The target is a DUF4376 domain-containing protein from Pasteurellaceae.

Target sequence: MTIYFKDGGFYQSDNGGFVPDGAVIVKNDDYILLIEGQASGKQIITNNNGYPVLIDPRPSPYHTLNGIQWEINKEQKAAKKAEEISKVRDKINALRDKKNSTGVYVESLGKWFDNNEPAYQNLLGFKASIDLIGDTKTAWICADNSVMPNFGKSELTAVIAKIMQDKTANVQNALVHKMALEHTDNPEEYDYSTGWTKTYEDYIKEQQDEK

Starting minibinder sequence: GVEEVLEGTDSEAVRVYKRLVKEFEEAETVLERLKVVGKINQLLNELTNIDKMEAFDLGFEIAEILYEAEDDDEEAKEEAKELLEEIAEIVKGE

Predicted structure:
């Protein structure tokens, strides 16, 4: 049995059928491989010599066919990587913002304090009161809901200083991660989990894991 | 070098910092060196008796130098090593 191929079609002369002019002969063993490959999800294309060959399906929308090989151009590869970097940058920013709002530990006071935006505004409001009428004392609610009595100017100063210190550290750490992210071959696998300040959430999780 | 700055001191912070500096010196890529800066930041966050703001500023300066450098830029690595010595002085005061 002789199998012929032209322009995506297979033809058999042995059955008295039509064979187009310029068709190439396909060996029976090769014909079987082509049909089995096509059934398994591969594609049959015509090579430069007019013969049928198997190729994989298009790997992604960014690939173009060059001869019998799929290629991705430099511009599309760069665009894909830039999009991945942008997504990881957003995750780094979100983690920075979380680290900057989920509690700080003030060593001199031995307590955790809230540092979300409303909490920081309350601290600034108390500072304004002290500036206006002098060092006054108040009860302050710590992150664990305990109450610190006699919270005044020195305590306020320590809390604000720690909030600013931790915020600076986390902003700088995020920038270092973004710098490193630009140097990775695989942005989606970049590990940005290190270098952050410890938060009240981290402390609570550590207590649970120790039990 | 950093070893000379830390001579005669032995705390957990100093021991960890010496290990990180060795990791920095052995790194072959900018990416690896920037990761070490992140680990140094982690160490600095855990210290209580140092000028953290100065140490963080030095660490960030190291990262800026490395970010624009090539993997084999010996001048950038030497500039970073000088700043690592300055951080060592701060860690030593722990």
């Amino acid at each position: 049995m002789t199998i012929y191929f032209k322009d995506g079609g297979f033809y058999q002369s042995d059955n008295g059928g039509f064979v187009p002019d310029g068709a190439v002969i396909v060996k029976n063993d090769d014909y079987i491989l082509l049909i089995e490959g096509q059934a398994s999800g591969k594609q049959i294309i015509t090579n430069n010599n007019g013969y049928p060959v198997l190729i994989d399906p298009r790997p992604s929308p960014y690939h173009t066919l060059n001869g019998i090989q799929w290629e991705i151009n430099k511009e599309q590869k760069a665009a894909k990587k830039a999009e991945e970097i942008s997504k990881v940058r957003d995750k780094i920013n979100a983690l920075r913002d979380k680290k900057n709002s989920t509690g700080v530990y003030v060593e001199s006071l031995g307590k955790w304090f809230d540092n979300n935006e409303p909490a920081y505004q309350n601290l600034l409001g108390f500072k304004a009161s002290i500036d206006l009428i002098g060092d006054t004392k108040t009860a302050w609610i710590c992150a664990d809901n305990s109450v610190m009595p006699n919270f005044g100017k020195s305590e306020l100063t320590a809390v604000i200083a720690k909030i600013m210190q931790d915020k600076t550290a986390n902003v700088q750490n995020a920038l270092v991660h973004k710098m490193a992210l630009e140097h990775t071959d695989n942005p989606e696998e970049y590990d940005y989990s290190t270098g952050w300040t410890k938060t009240y959430e981290d402390y609570i999780k550590e207590q649970q894991d120790e039990k | 070098g950093v070893e000379e700055v830390l001579e005669g001191t032995d705390s957990e912070a100093v021991r960890v910092y010496k290990r990180l500096v060795k990791e920095f010196e052995e790194a072959e890529t900018v990416l690896e060196r920037l990761k070490v800066v992140g680990k140094i930041n982690q160490l600095l966050n855990e210290l209580t008796n140092i000028d953290k703001m100065e140490a963080f500023d030095l660490g960030f300066e190291i990262a800026e130098i490395l970010y624009e450098a090539e993997d084999d830029d010996e001048e950038a690595k030497e500039e970073a090593k000088e700043l690592l010595e300055e951080i060592a002085e701060i860690v030593k005061g722990e």

All structures and binding effects described here are computed predictions, not laboratory measurements.

## Trial 1: Position 59

Does G to A at position 59, a site in the binder's helix 4 with no consistent target contact, make a weaker binder?

No, it is predicted to be stronger, and this variant becomes the baseline, the design that later trials build on. A59 has no consistent contact either, but the binder's neighbouring F60 now reaches target V176. Alanine favours a helix more than glycine does, so it may steady this segment.

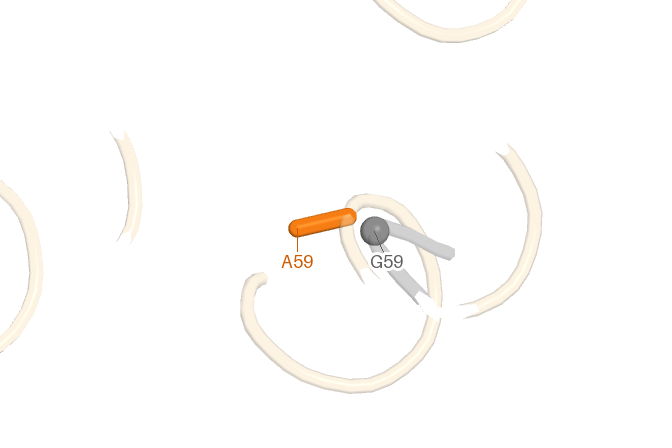
G to A at position 59, with no target residue near enough to draw; close-ups show the old side chain in gray, the new in orange and target residues in blue. Throughout, dashed lines are the polar contacts of just the one model drawn; the discussion ignores those that don't recur across predictions.

## Trial 2: Position 67

In helix 4, the binder's Y67 lies against target M179, E182 and H183, with a backbone hydrogen bond to H183. How does Y to V at position 67 affect binding?

Predicted binding is severely impaired, and the baseline stands. V67 keeps only the M179 contact, probably because valine is too short to span the surface the ring covers.

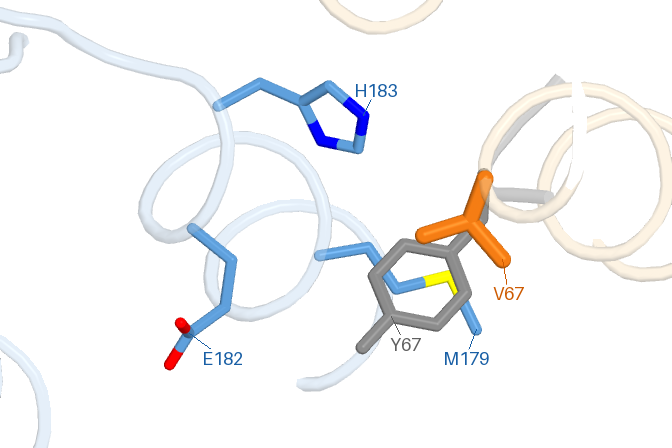
Y to V at position 67, with target M179, E182 and H183.

## Trial 3: Position 48

Is T to P at position 48 favourable, where a binder loop touches target E107?

It is predicted to be roughly neutral and is not kept. P48 still meets E107, suggesting that the loop accepts a rigid residue and can spare the hydroxyl.

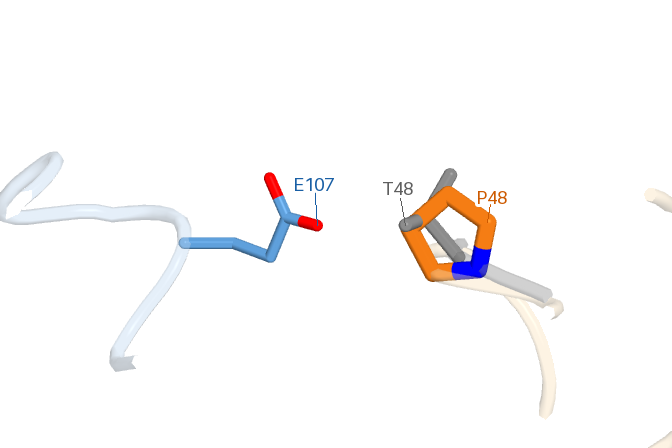
T to P at position 48, beside target E107.

## Trial 4: Position 47

Is there any benefit from L to K at position 47, a binder loop site with no lasting target contact?

None: it is a major predicted liability, so L47 stays. The variant cannot be placed reliably on the target. Interface contacts do not explain this, though leucine may support the binder's own fold.

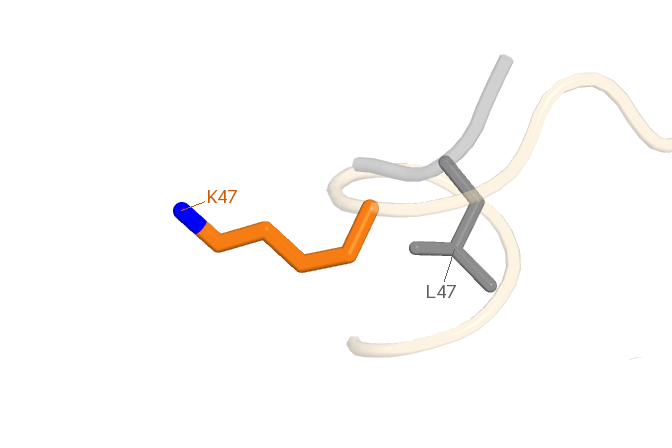
L to K at position 47, overlaid on the baseline pose, with no target residue near enough to draw.

## Trial 5: Position 38

The binder's G38, in helix 3, just grazes target N173, V176, T194 and G195. Does G to K at position 38 weaken binding?

Yes, the modelled binding is far weaker, and glycine is retained. No dependable bound arrangement emerges. The helix probably runs too close to the target here to leave room for a long, charged side chain.

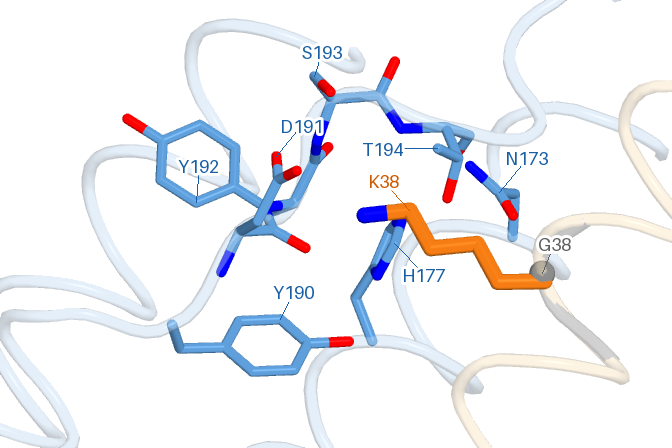
G to K at position 38, overlaid on the baseline pose, with target N173, H177 and Y190 through T194.

## Trial 6: Position 41

In helix 3, the binder's N41 hydrogen-bonds to target N173 and rests against G195. What follows from N to S at position 41?

Predicted binding is greatly impaired, so the substitution is dropped. S41 makes no consistent contact, binder V37 leaves target V176, and binder N45 loses its hydrogen bond to the backbone of target W196. Serine is polar but seems too short to hold this stretch in place.

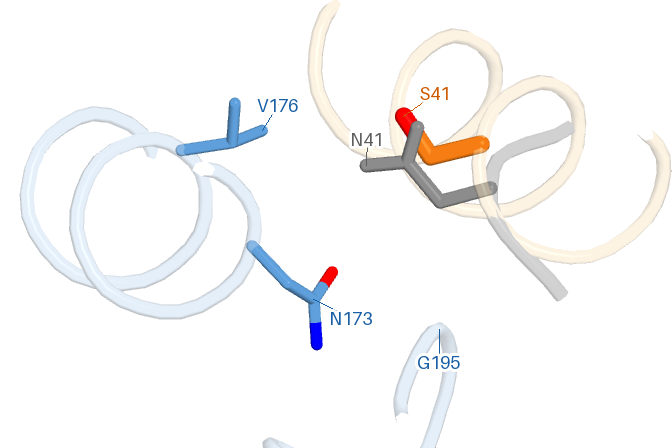
N to S at position 41, with target N173, V176 and G195.

## Trial 7: Position 31

Is L to D at position 31 favourable, where the binder's helix 3 leucine nestles against target A180, H183 and T184?

No, it is predicted to be highly unfavourable, and L31 stays. D31 keeps H183 and T184 but loses A180, while binder K35 picks up target Y190. Placing a carboxylate where a hydrophobic side chain sat likely costs more than that new contact returns.

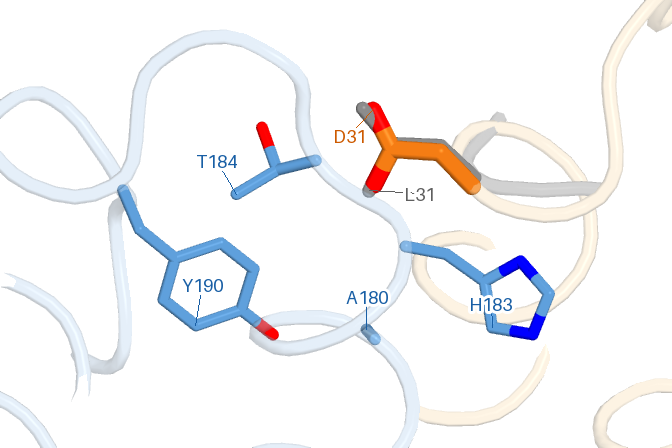
L to D at position 31, with target A180, H183, T184 and Y190.

## Trial 8: Positions 45 and 67

The binder's N45, in helix 3, hydrogen-bonds to the backbone of target G195 and W196 and touches T197. Binder Y67 covers target M179, E182 and H183. Is anything gained by pairing N to A at position 45 with Y to V at position 67?

No, the pair is a serious predicted liability and is discarded. The binder finds no reliable placement. Alanine cannot form side-chain hydrogen bonds, but V67 alone is already very damaging, so the share due to A45 is unknown.

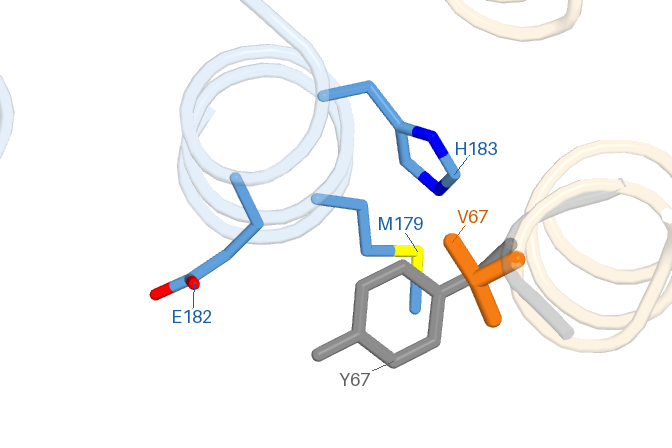
Y to V at position 67, overlaid on the baseline pose, with target M179, E182 and H183.

## Trial 9: Position 60

In helix 4, the binder's F60 contacts target Q172, L175, V176 and M179. Does F to R at position 60 make a weaker binder?

It makes a stronger one in the prediction, and R60 joins the baseline. Arginine keeps Q172 and L175, and binder F56 gains a backbone hydrogen bond to target Q172. Meanwhile binder D57 loses its hydrogen bond to Q172, and binder A63 leaves target V176. A long side chain with a polar tip may suit the surroundings of Q172, though these mixed changes do not clearly explain the gain.

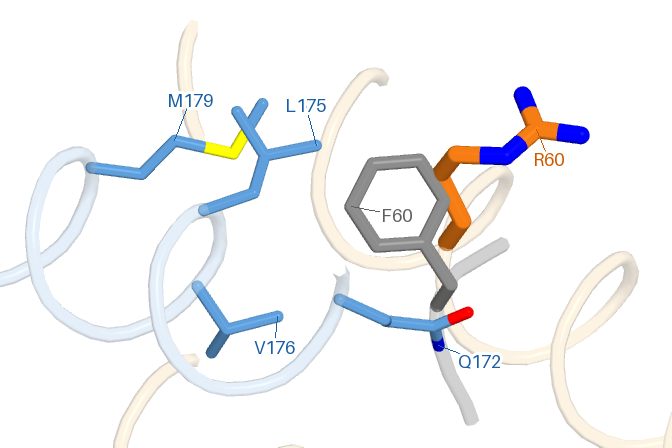
F to R at position 60, with target Q172, L175, V176 and M179.

## Trial 10: Position 67

What is the effect of Y to D at position 67, which removes the binder's ring from target M179, E182 and H183?

Computed binding is badly impaired, and Y67 remains. The binder docks differently, with D67 touching target V171 and forming a salt bridge with R96. A small, charged residue presumably cannot hold the original patch.

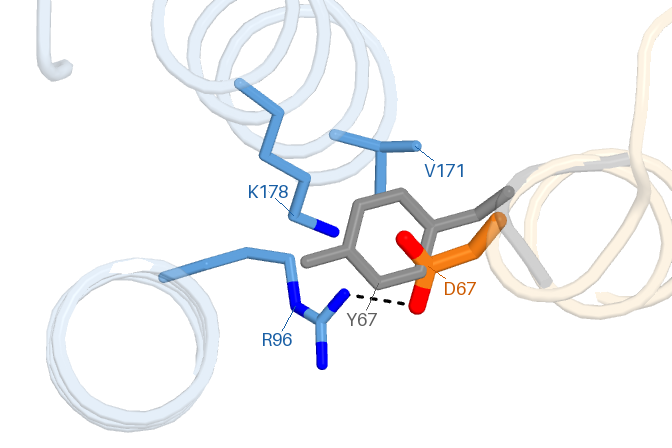
Y to D at position 67, with the binders superimposed beside target R96, V171 and K178.

## Trial 11: Positions 31 and 42

In the binder's helix 3, L31 meets target A180, H183 and T184, and Q42 meets target G195. Is L to D at position 31 favourable when combined with Q to K at position 42?

No, the pair is predicted to be very unfavourable, and the baseline holds. No trustworthy complex emerges. D31 could account for the loss, as trial 7 suggests, so K42 cannot be judged separately.

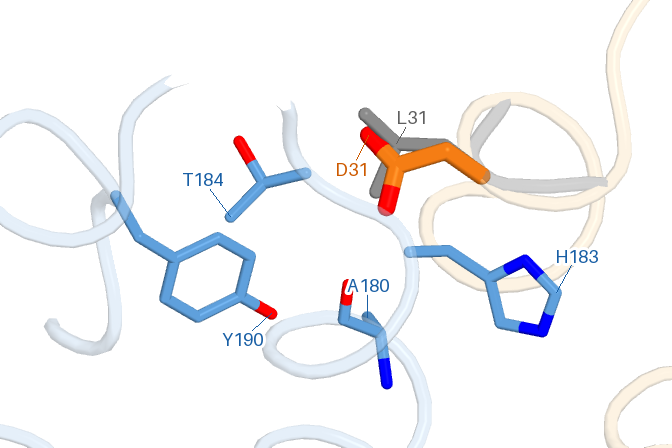
L to D at position 31, overlaid on the baseline pose, with target A180, H183, T184 and Y190.

## Trial 12: Position 41

In the current baseline, binder N41 only brushes target Q172, N173 and V176. Does N to E at position 41 weaken binding?

Yes, it is expected to be much weaker, so N41 stays. The binder shifts to another arrangement, with E41 against target M164 and Q165. The original site may not accommodate glutamate's extra length and charge.

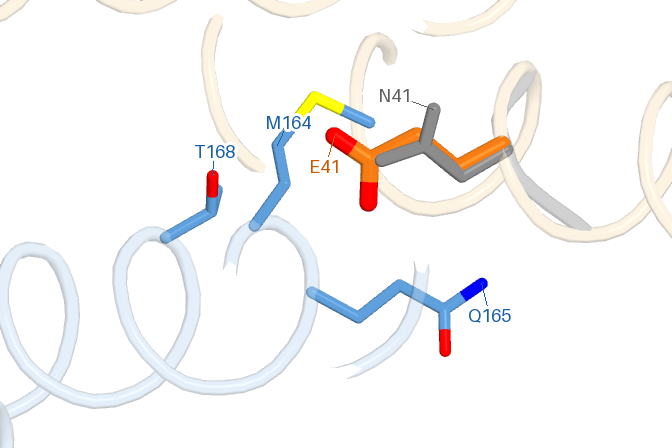
N to E at position 41, with the binders superimposed beside target M164, Q165 and T168.

## Trial 13: Positions 37 and 56

Binder V37, in helix 3, touches target V176. Binder F56, in helix 4, lies against target A169 and Q172, with a backbone hydrogen bond to Q172. How does binding respond to V to F at position 37 together with F to H at position 56?

Predicted binding improves, and both substitutions enter the baseline. F37 only skims V176, while H56 keeps A169 and Q172 without the hydrogen bond. Binder G38 gains a backbone-to-backbone hydrogen bond with target G195, and binder N41 bonds to target N173 again. Binder L34 trades target M179 for H183, and binder R60 leaves target L175. The gain may come from helix 3 seating better, but neither substitution can be credited alone.

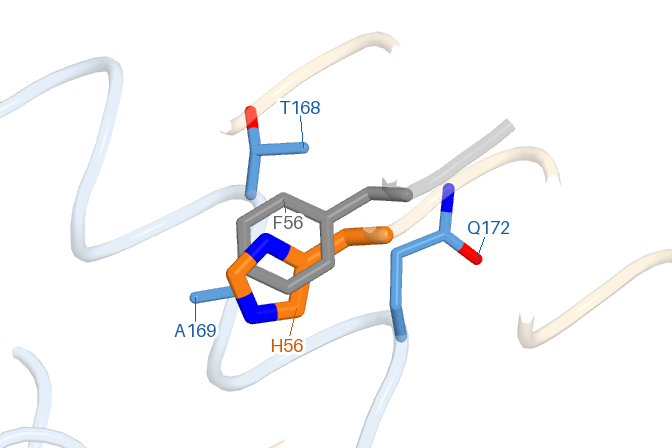
F to H at position 56, with target T168, A169 and Q172.

## Trial 14: Positions 34 and 56

Binder L34, in helix 3, sits against target A180 and H183, and binder H56 against target A169 and Q172. Is there any benefit from L to M at position 34 with H to F at position 56?

None: together they are a large predicted liability, and neither is kept. The binder's placement becomes uncertain. Earlier baselines tolerate F56, which casts suspicion on the more flexible M34, but F56 might also fit poorly now that F37 is present.

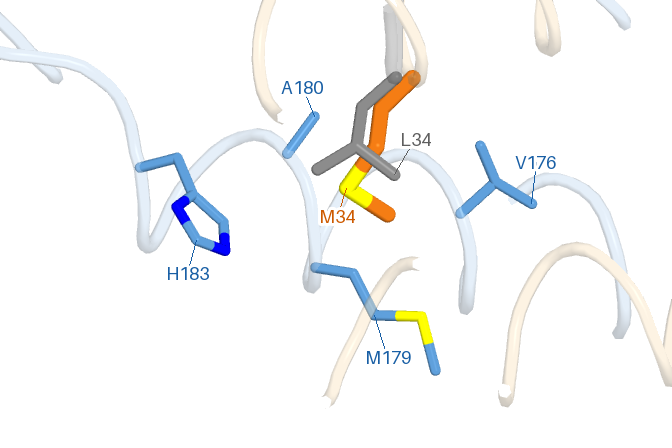
L to M at position 34, overlaid on the baseline pose, with target V176, M179, A180 and H183.

## Trial 15: Position 67

Is Y to F at position 67 favourable, where the binder's tyrosine covers target M179, E182 and H183?

It is about neutral in the prediction, and the baseline keeps tyrosine. F67 preserves those contacts and the backbone hydrogen bond to H183. Set beside the valine and aspartate results, this suggests that the ring matters and the hydroxyl is dispensable.

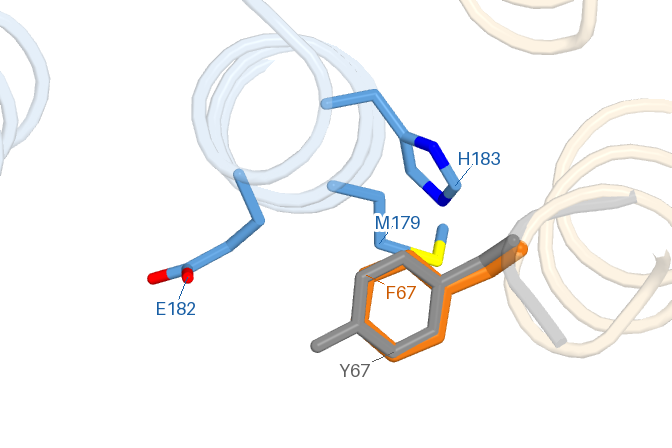
Y to F at position 67, with target M179, E182 and H183.

## Trial 16: Position 52

In helix 4, binder K52 touches target Q165 and lies near the like charge of target K162. Does K to A at position 52 bring any benefit?

No clear benefit or harm is predicted, so K52 stays. A52 still touches Q165, and the charge pairing disappears. Any repulsion is probably mild, perhaps because water screens it.

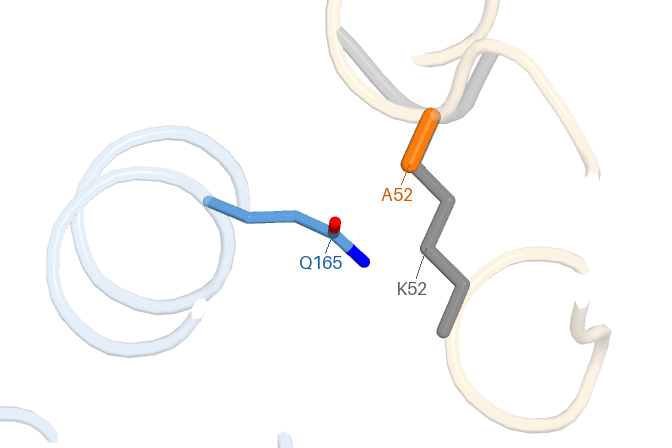
K to A at position 52, beside target Q165.

## Trial 17: Position 60

Binder R60 now rests against target Q172 and hydrogen-bonds to it. Does R to K at position 60 make a weaker binder?

No, predicted binding is about equivalent, and the baseline is unchanged. K60 keeps the contact without the hydrogen bond, so a long, positively charged side chain appears to be enough.

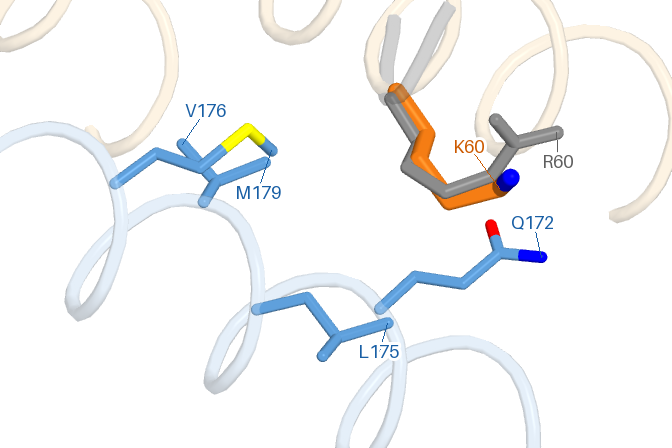
R to K at position 60, with target Q172, L175, V176 and M179.

## What the predictions favour

The best design is the baseline from trial 13, predicted to bind far better than the start and with a confidently modelled interface. It carries V to F at position 37, F to H at position 56, G to A at position 59 and F to R at position 60.

Final sequence: GVEEVLEGTDSEAVRVYKRLVKEFEEAETVLERLKVFGKINQLLNELTNIDKMEAHDLAREIAEILYEAEDDDEEAKEEAKELLEEIAEIVKGE

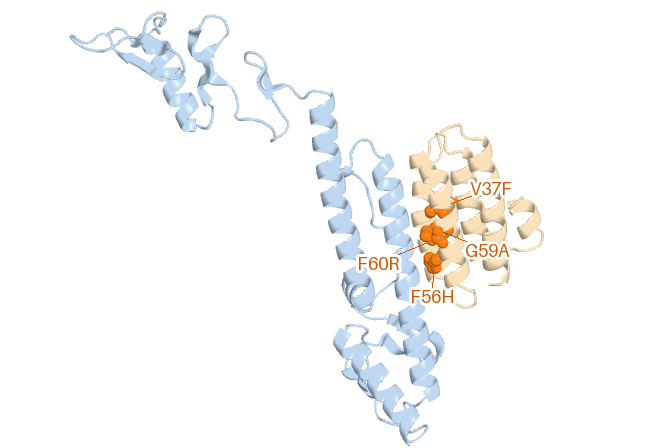
The whole final complex, with the target in pale blue, the binder in pale orange and side chains that differ from the start as orange spheres.

The binder's helices 3 and 4 carry the interface. Against the target's stretch from M179 to T184, the predictions favour leucine at binder position 31, probably leucine at 34, and an aromatic ring, Y or F, at 67. Near target N173 and the G195 to T197 loop, they favour glycine at 38 and asparagine at 41. Binder Q42 and N45 hydrogen-bond to that loop's backbone, though neither is tested alone.

Around target Q172, the predictions prefer R or K at binder position 60, with alanine next door at 59. F37 and H56 are supported only as a pair. Positions 48 and 52 are more forgiving, accepting proline and alanine respectively.

The substitutions to avoid are aspartate at 31, lysine at 38, serine or glutamate at 41, and valine or aspartate at 67. Lysine at 47 is also strongly disfavoured, even though the leucine it replaces makes no consistent contact with the target.